User: What surface of phosphopantetheine adenylyltransferase does this nanobody cover?

Target: MIVAICPGTFDPITNGHLDVIKRASRHFDRFIVGVAARADKLPLFDLQERVHMVKTATDCLPNVDVESFDTLLVEFAKSVGATAIVKGLRAISDFEYEFQMAQINQAMGEEIETFFMMASAEYTFVSSSAVREVASYGGSIRGLVPVEIERELADMFNRKFSSLEKGAV

Starting nanobody: EVQLVESGGGLVQPGRSLTLSCAASGFTFERYIMGWYRQAPGKQRELVAAIGRDAPYYADSVKGRFTISRDNAKNSIYLQMNSLRPEDTALYYCARLSYDWDDRSAVWGQGTQVTVSS

Computed backbone of the complex, before any changes:
Amino acid sequence: MIVAICPGTFDPITNGHLDVIKRASRHFDRFIVGVAARADKLPLFDLQERVHMVKTATDCLPNVDVESFDTLLVEFAKSVGATAIVKGLRAISDFEYEFQMAQINQAMGEEIETFFMMASAEYTFVSSSAVREVASYGGSIRGLVPVEIERELADMFNRKFSSLEKGAV
Amino acid sequence: EVQLVESGGGLVQPGRSLTLSCAASGFTFERYIMGWYRQAPGKQRELVAAIGRDAPYYADSVKGRFTISRDNAKNSIYLQMNSLRPEDTALYYCARLSYDWDDRSAVWGQGTQVTVSS
Repeated sequence: MIVAICPGTFDPITNGHLDVIKRASRHFDRFIVGVAARADKLPLFDLQERVHMVKTATDCLPNVDVESFDTLLVEFAKSVGATAIVKGLRAISDFEYEFQMAQINQAMGEEIETFFMMASAEYTFVSSSAVREVASYGGSIRGLVPVEIERELADMFNRKFSSLEKGAV
Repeated sequence: EVQLVESGGGLVQPGRSLTLSCAASGFTFERYIMGWYRQAPGKQRELVAAIGRDAPYYADSVKGRFTISRDNAKNSIYLQMNSLRPEDTALYYCARLSYDWDDRSAVWGQGTQVTVSS
């Protein structure tokens, strides 16, 4: 039984993430999308909102589970019995950094291997930050995020940016 | 705002020792892998050492000579550099590393110069 994790903040999950999750999960017995409780910046959506969106977007995938974590990545991997970390790459320029991270993670958890999957060309420029930026100007997020969460996410964006209209909250 | 401030660089003779420090602010320090990189003139920036909660990582070129440590109470990491060689001459950077594939940018300090010369 080979268990993999796919970590991220998912603020929100995008079609770029979903593409990688769908394609990668076929290669493992169990595939866990790990939603990081912490983030480098204050996320727009809280942990429960992000977990809900990822669960909804991946519900159709029979071997995909969603869990949150607030520890180092290798500690999370061990806690769920994962021996593989899967990450998406949008460009070759990302690889040097990710290779270094894989070496660090391996030193910290010897049984864990990192696998990379190149994003499909149509999603090379799709990121959570791009989705948030488009939504902040009232633009359509159609085609950027999973269809299963598109309406709910649009409503959530309207609520969040309505409360931020003065730029303070 | 995330800030990393390195200190402790200088001019030292080969075979001597030096300790670098990095003070961090603006984030939950203990939840991140921290590291030291260096860049010699005309060369690419290279990873020297990294530390998470327990186990450190070292590049082969410094293993056995350098020791990375962290003090979560002081939001600081340190690099103890022993048996310094002229090839260790470089600008040394403190870095906060990210595992999030949505944001692959390390956060860097300004660097501290280490020069090993007779």

Model: Its framework, CDR1 and CDR2 cover a helical face bearing target Gln100, Ile104 and Met108, while CDR3 reaches among target Thr9, His17, Asp40, Lys87 and Glu98. Numbering runs sequentially along each chain, without an antibody scheme. All structures and binding outcomes here are computed rather than measured. Each step is compared with the parent sequence, the best design so far.

User: If built, would a variant with Tyr32→Asp and Ile33→Phe beat the starting nanobody?

Model: Probably not; it is predicted to fall far short. In CDR1, Ile33 rests against target Ile104 and Met108, and Tyr32 grazes the loop carrying target Asp40. Phenylalanine may crowd the helix, and aspartate may repel Asp40, but the variant has no reliable modelled placement to confirm either.

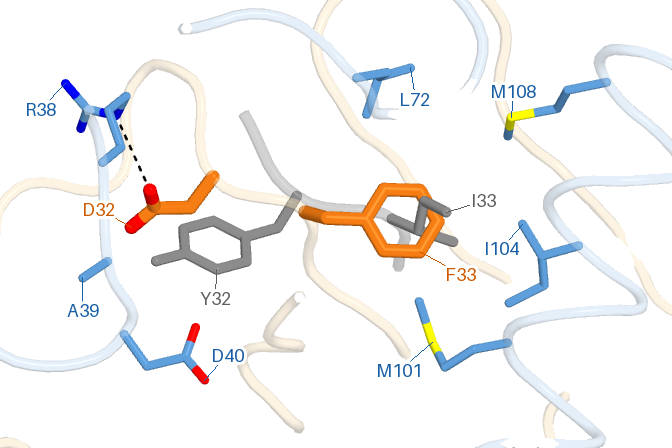
Ile33→Phe and Tyr32→Asp near target Asp40, Ile104 and Met108, with old side chains gray, new ones orange and target residues blue. Here and below, any dashes link polar atoms that lie close in one sampled model; the text counts only contacts that most of the models share.

User: Do Tyr57→Leu and Asp102→Leu undermine what the parent sequence does well?

Model: Yes, they weaken predicted binding. Tyr57 in CDR2 lies along target Gln103, Ile104 and Ala107, and Asp102 in CDR3 hydrogen-bonds to target His17. The new contacts are uncertain, but leucine offers neither a broad ring nor a polar tip, so either swap could be costly.

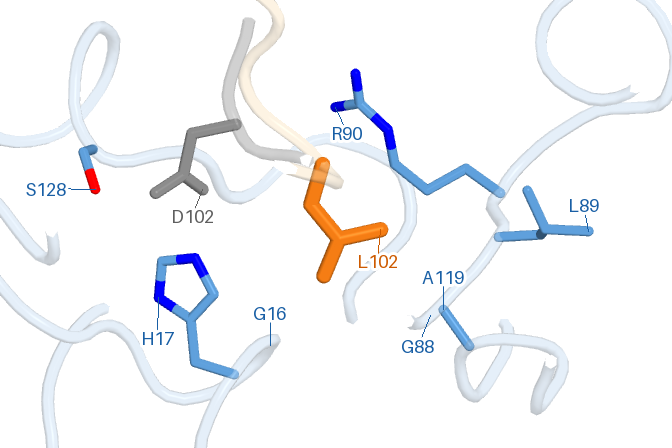
Asp102→Leu beside target His17, Arg90 and Ser128.

User: Rate Tyr99→Gly with Arg104→Tyr: helps, hurts, or neutral?

Model: It hurts badly in the prediction. In CDR3, Tyr99 sits against target Ala36 and Phe69, while Arg104 forms salt bridges with target Asp94 and Glu98. No dependable complex emerges, plausibly because a ring and a complementary charge disappear together.

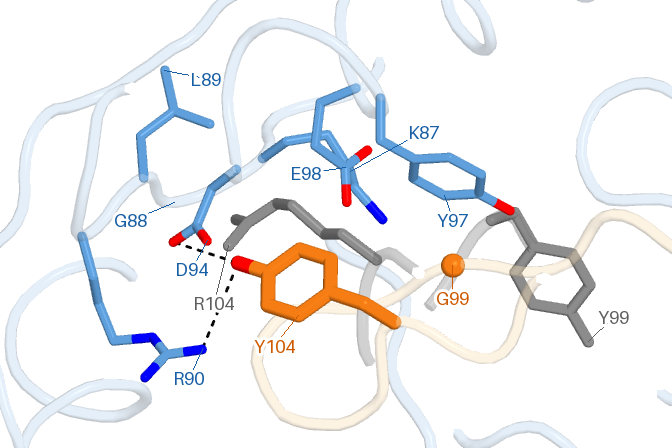
Arg104→Tyr and Tyr99→Gly, with target Lys87, Asp94, Tyr97 and Glu98.

User: Do Glu30→Ser, Tyr57→Trp and Trp101→Leu give the target a stronger partner?

Model: Yes, a stronger one is predicted, and it becomes the parent sequence. Position 30 in CDR1 has no lasting contact either way. Binder Trp57 keeps a ring against target Gln103 and Ile104. In CDR3, Leu101 touches target Asp94, giving up the tryptophan's place among target Cys6, His17, Val20, Lys87 and Gly88. Framework Tyr37 also loses its hydrogen bond to target Gln100. These contacts don't explain the gain, and no swap can be credited alone.

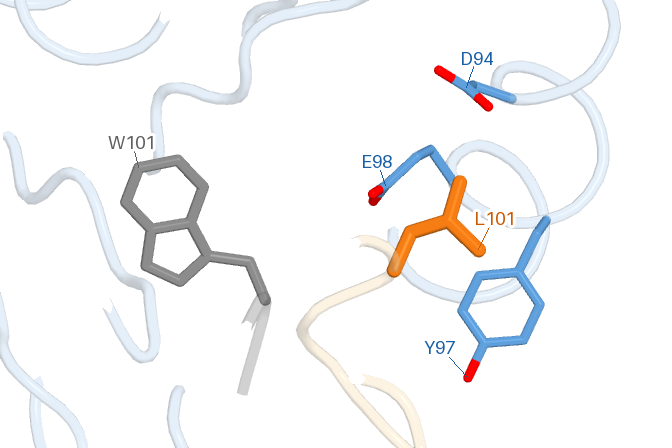
Trp101→Leu near target Asp94, Tyr97 and Glu98, with the old binder laid onto the new pose.

User: Would Arg31→His with Asp102→His outdo this new parent sequence?

Model: Probably not; it is expected to fall short. Arg31 in CDR1 forms a salt bridge with target Asp70, as binder Asp102 does with target Arg90. The mostly neutral histidines only brush the target, and CDR3 loses backbone hydrogen bonds to target Tyr97 and Lys87, suggesting a looser loop.

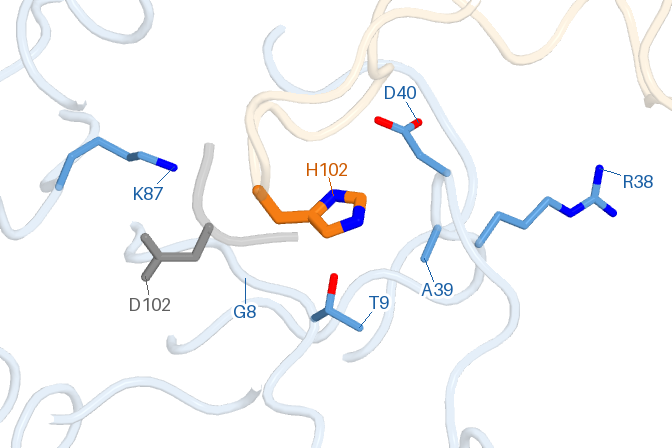
Asp102→His near target Gly8 and Lys87, with the old binder overlaid on the new pose.

User: Do Ser98→Trp and Tyr99→Gly undercut the parent sequence?

Model: Yes, severely, by the prediction. Ser98 in CDR3 hydrogen-bonds to target Asp40, and binder Tyr99 leans on target Ala36 and Phe69. The variant cannot be placed reliably; a ring added next door apparently does not replace the one removed.

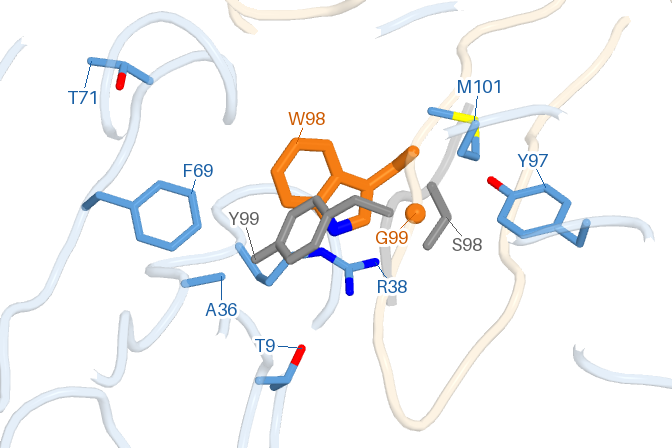
Tyr99→Gly and Ser98→Trp among target Ala36, Phe69 and Tyr97.

User: Does Ser98→Ile with Asp102→Met help, hurt, or change nothing?

Model: It is predicted to hurt greatly. These nonpolar side chains cannot reproduce the serine's hydrogen bond to target Asp40 or the aspartate's salt bridge to target Arg90. That is a likely cause, though the new arrangement is unresolved.

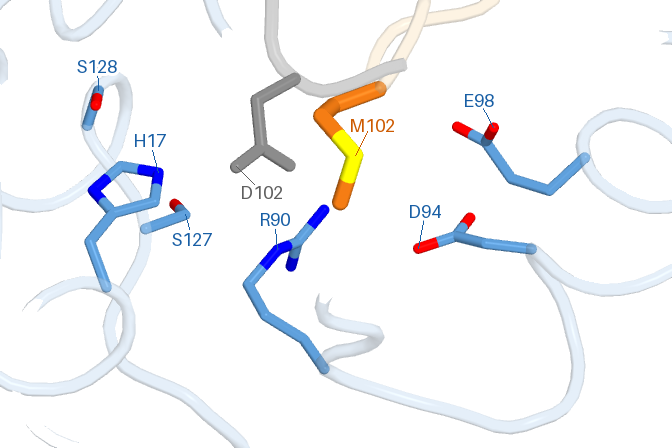
Asp102→Met beside target His17, Arg90 and Ser128.

User: Could you check whether Arg53→Leu, Trp57→Tyr and Leu101→Val make a stronger partner?

Model: They make a weaker one, as modelled. At position 53 in CDR2, a salt bridge to target Glu75 becomes simple packing. Binder Tyr57 regains target Ala107, but the shorter Val101 leaves target Asp94 and merely skims His17 and Arg90. Binder Ala55 also slips off target Met108, so the cost may be spread around.

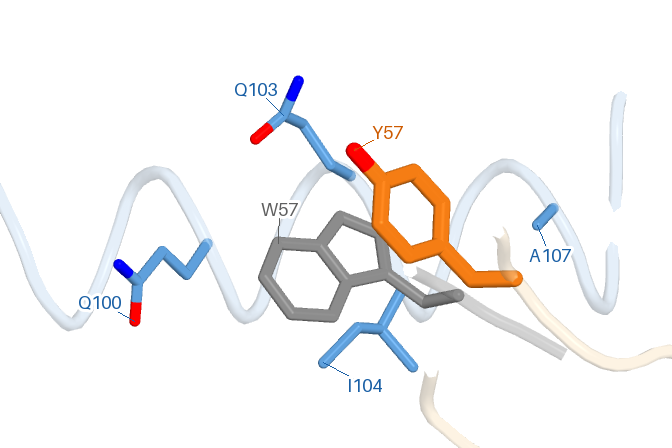
Trp57→Tyr against target Gln100, Gln103, Ile104 and Ala107.

User: Assuming Arg31→Gln, Pro56→Glu and Ser98→Phe were combined, would they beat the parent sequence?

Model: Probably not; computed binding is weaker. Binder Gln31 keeps a hydrogen bond to the backbone of target Asp70 but loses the salt bridge. Position 56 in CDR2 stays at the fringe, near target Ala107. Binder Phe98 meets target Arg38 instead of hydrogen-bonding to Asp40, possibly a poor exchange.

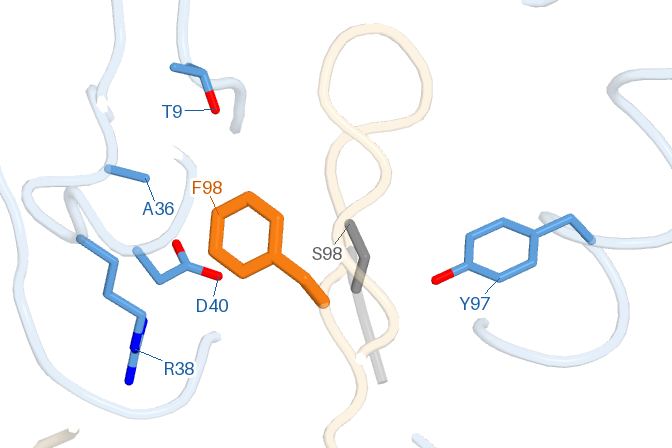
Ser98→Phe near target Arg38, Asp40 and Tyr97.

User: Do Arg53→Gly and Ala106→Ile undermine the existing fit?

Model: No, they build on it, with a large predicted gain, and both carry forward. Binder Gly53 gives up the salt bridge to target Glu75. In CDR3, Ile106 reaches target Tyr97, where alanine has no steady contact. Binder Trp57 also gains a hydrogen bond to target Gln103, and Leu101 now touches target Lys87. Added nonpolar packing or a more flexible CDR2 could be responsible; this step cannot separate them.

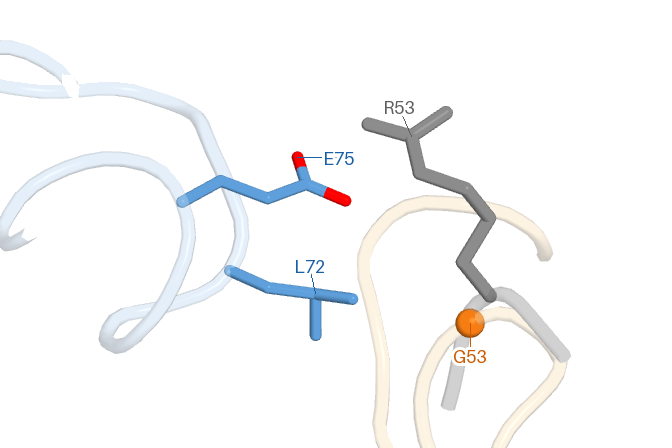
Arg53→Gly beside target Leu72 and Glu75.

User: How do Arg31→Asp and Leu101→Tyr rate: helpful, harmful, or neutral?

Model: Helpful, the prediction says, so this becomes the parent sequence. Binder Asp31 loses the salt bridge to target Asp70. Binder Tyr101 lies against target Lys87 and Gly88, as leucine does, but leaves Glu98. Elsewhere, binder Arg96 and Asp102 gain hydrogen bonds with target Asp40 and Arg90, respectively, so the benefit may lie in how the whole CDR3 settles.

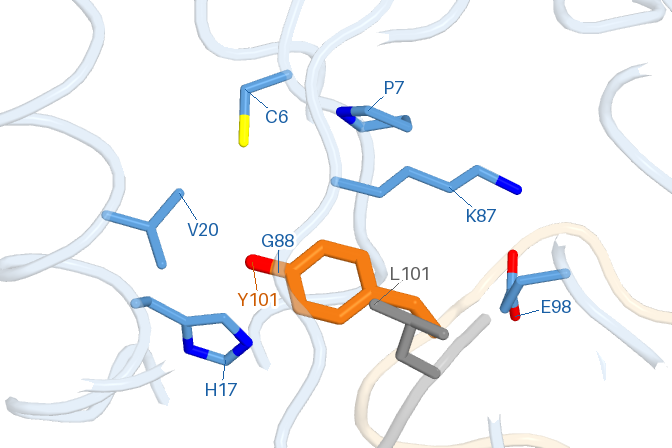
Leu101→Tyr among target His17, Lys87, Gly88 and Glu98.

User: Would Ile33→Met, Asp102→Glu and Arg104→Met offer the target a stronger partner?

Model: No, a far weaker one is predicted. Binder Met33 keeps target Ile104 but loses Met108. Binder Glu102 still hydrogen-bonds to target His17 yet loses Arg90, suggesting that length matters as well as charge. Binder Met104 stays against target Tyr97 but cannot form salt bridges with Asp94 and Glu98.

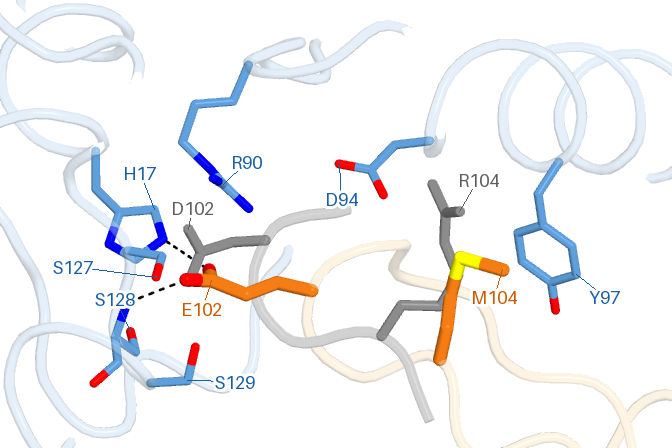
Asp102→Glu and Arg104→Met, with target His17, Arg90, Asp94 and Tyr97.

User: Would a variant with Gly53→Pro and Tyr99→Trp surpass the parent sequence?

Model: Probably not; it is computed to fall far behind. Binder Pro53 loses glycine's light touch on target Leu72 and Met108. Binder Trp99 lies on target Arg38, Ala39 and Leu72, away from the tyrosine's site at Ala36 and Phe69. The nanobody shifts, and its Ile33 and Ala55 leave target Met108. The larger ring, the stiffer backbone or both may drive that movement.

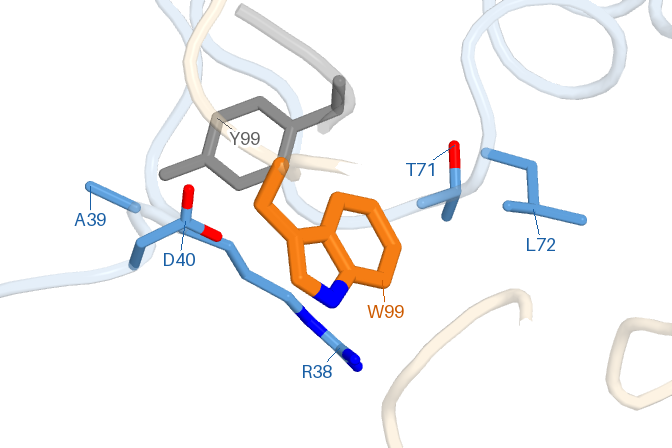
Tyr99→Trp near target Arg38, Ala39 and Leu72, with the old binder laid onto the new pose.

User: Do Asp100→Thr, Asp102→Gln and Ser105→Tyr erode what the parent sequence has?

Model: Yes, predicted binding drops sharply. In CDR3, Thr100 still touches target Gly8 but no longer hydrogen-bonds to Thr9. Binder Gln102 stays against target His17 without the aspartate's polar links to His17, Arg90 and Ser128. Binder position 105 touches target Asp40 either way. Binder Asp103 also loses its salt bridge to target Arg132, so a connected polar network seems to unravel.

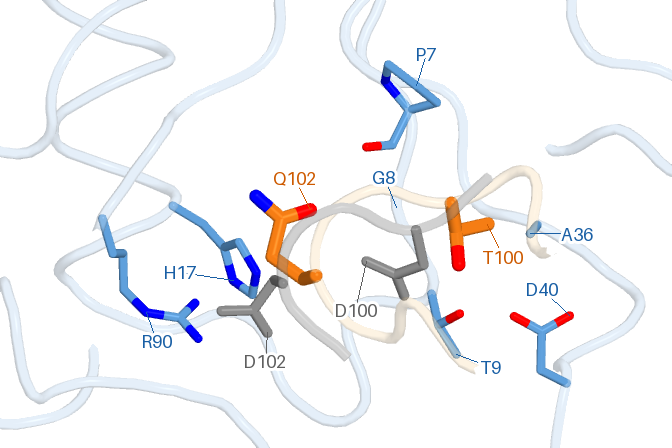
Asp102→Gln and Asp100→Thr near target Gly8, Thr9, His17 and Arg90.

User: Rate Ala50→Gly with Tyr99→Gly: helps, hurts, or neutral?

Model: It hurts predicted binding. In CDR2, Gly50 lacks the methyl group that rests on target Ile104. Binder Gly99 leaves target Ala36 and Phe69 and scarcely reaches Asp40. Binder Tyr101 picks up target Pro7, Gly8 and Ala36, apparently without making up the loss.

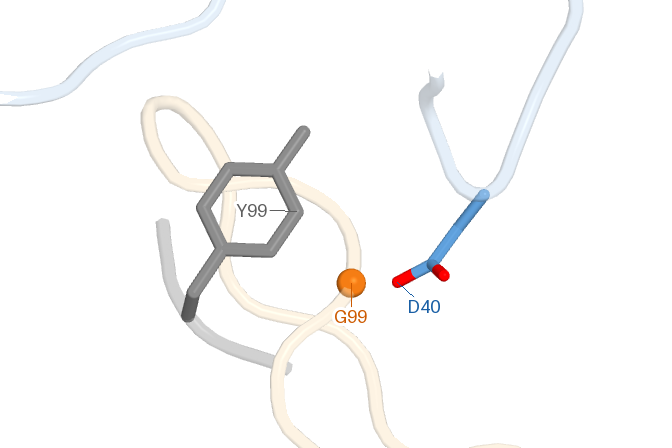
Tyr99→Gly beside target Asp40, with the old binder overlaid on the new pose.

User: Which design stands highest overall?

Model: The one carrying Glu30→Ser, Arg31→Asp, Arg53→Gly, Tyr57→Trp, Trp101→Tyr and Ala106→Ile. It is predicted to bind far better than the start, with a confidently modelled interface.

Its sequence: EVQLVESGGGLVQPGRSLTLSCAASGFTFSDYIMGWYRQAPGKQRELVAAIGGDAPWYADSVKGRFTISRDNAKNSIYLQMNSLRPEDTALYYCARLSYDYDDRSIVWGQGTQVTVSS

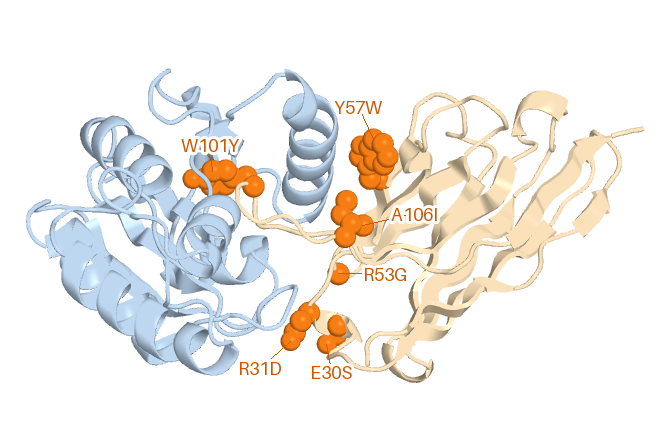
The whole complex, with the target pale blue, the binder pale orange and side chains that differ from the start as orange spheres.

User: What does this target want from a binder?

Model: Every step combines swaps, so single-position preferences are inferences. The predictions favor a CDR3 with a small polar Ser98 for target Asp40, and Tyr99 against target Ala36 and Phe69. They favor short acidic side chains: Asp100 for target Thr9, Asp102 for target His17, Arg90 and Ser128, and Asp103 for target Lys41 and Arg132. Binder Arg104 supplies positive charge to target Asp94 and Glu98.

Packing comes from binder Tyr101 on target Lys87 and Gly88, Ile106 on target Tyr97, and Ile33, Ala50, Ala55 and Trp57 along the helix bearing target Ile104 and Met108. The salt bridges from binder positions 31 and 53 appear dispensable, and the best design has glycine at 53.

The predictions disfavor variants that put bulk at binder position 98, remove or enlarge the ring at 99, neutralize 104, or replace Asp102, even with glutamate.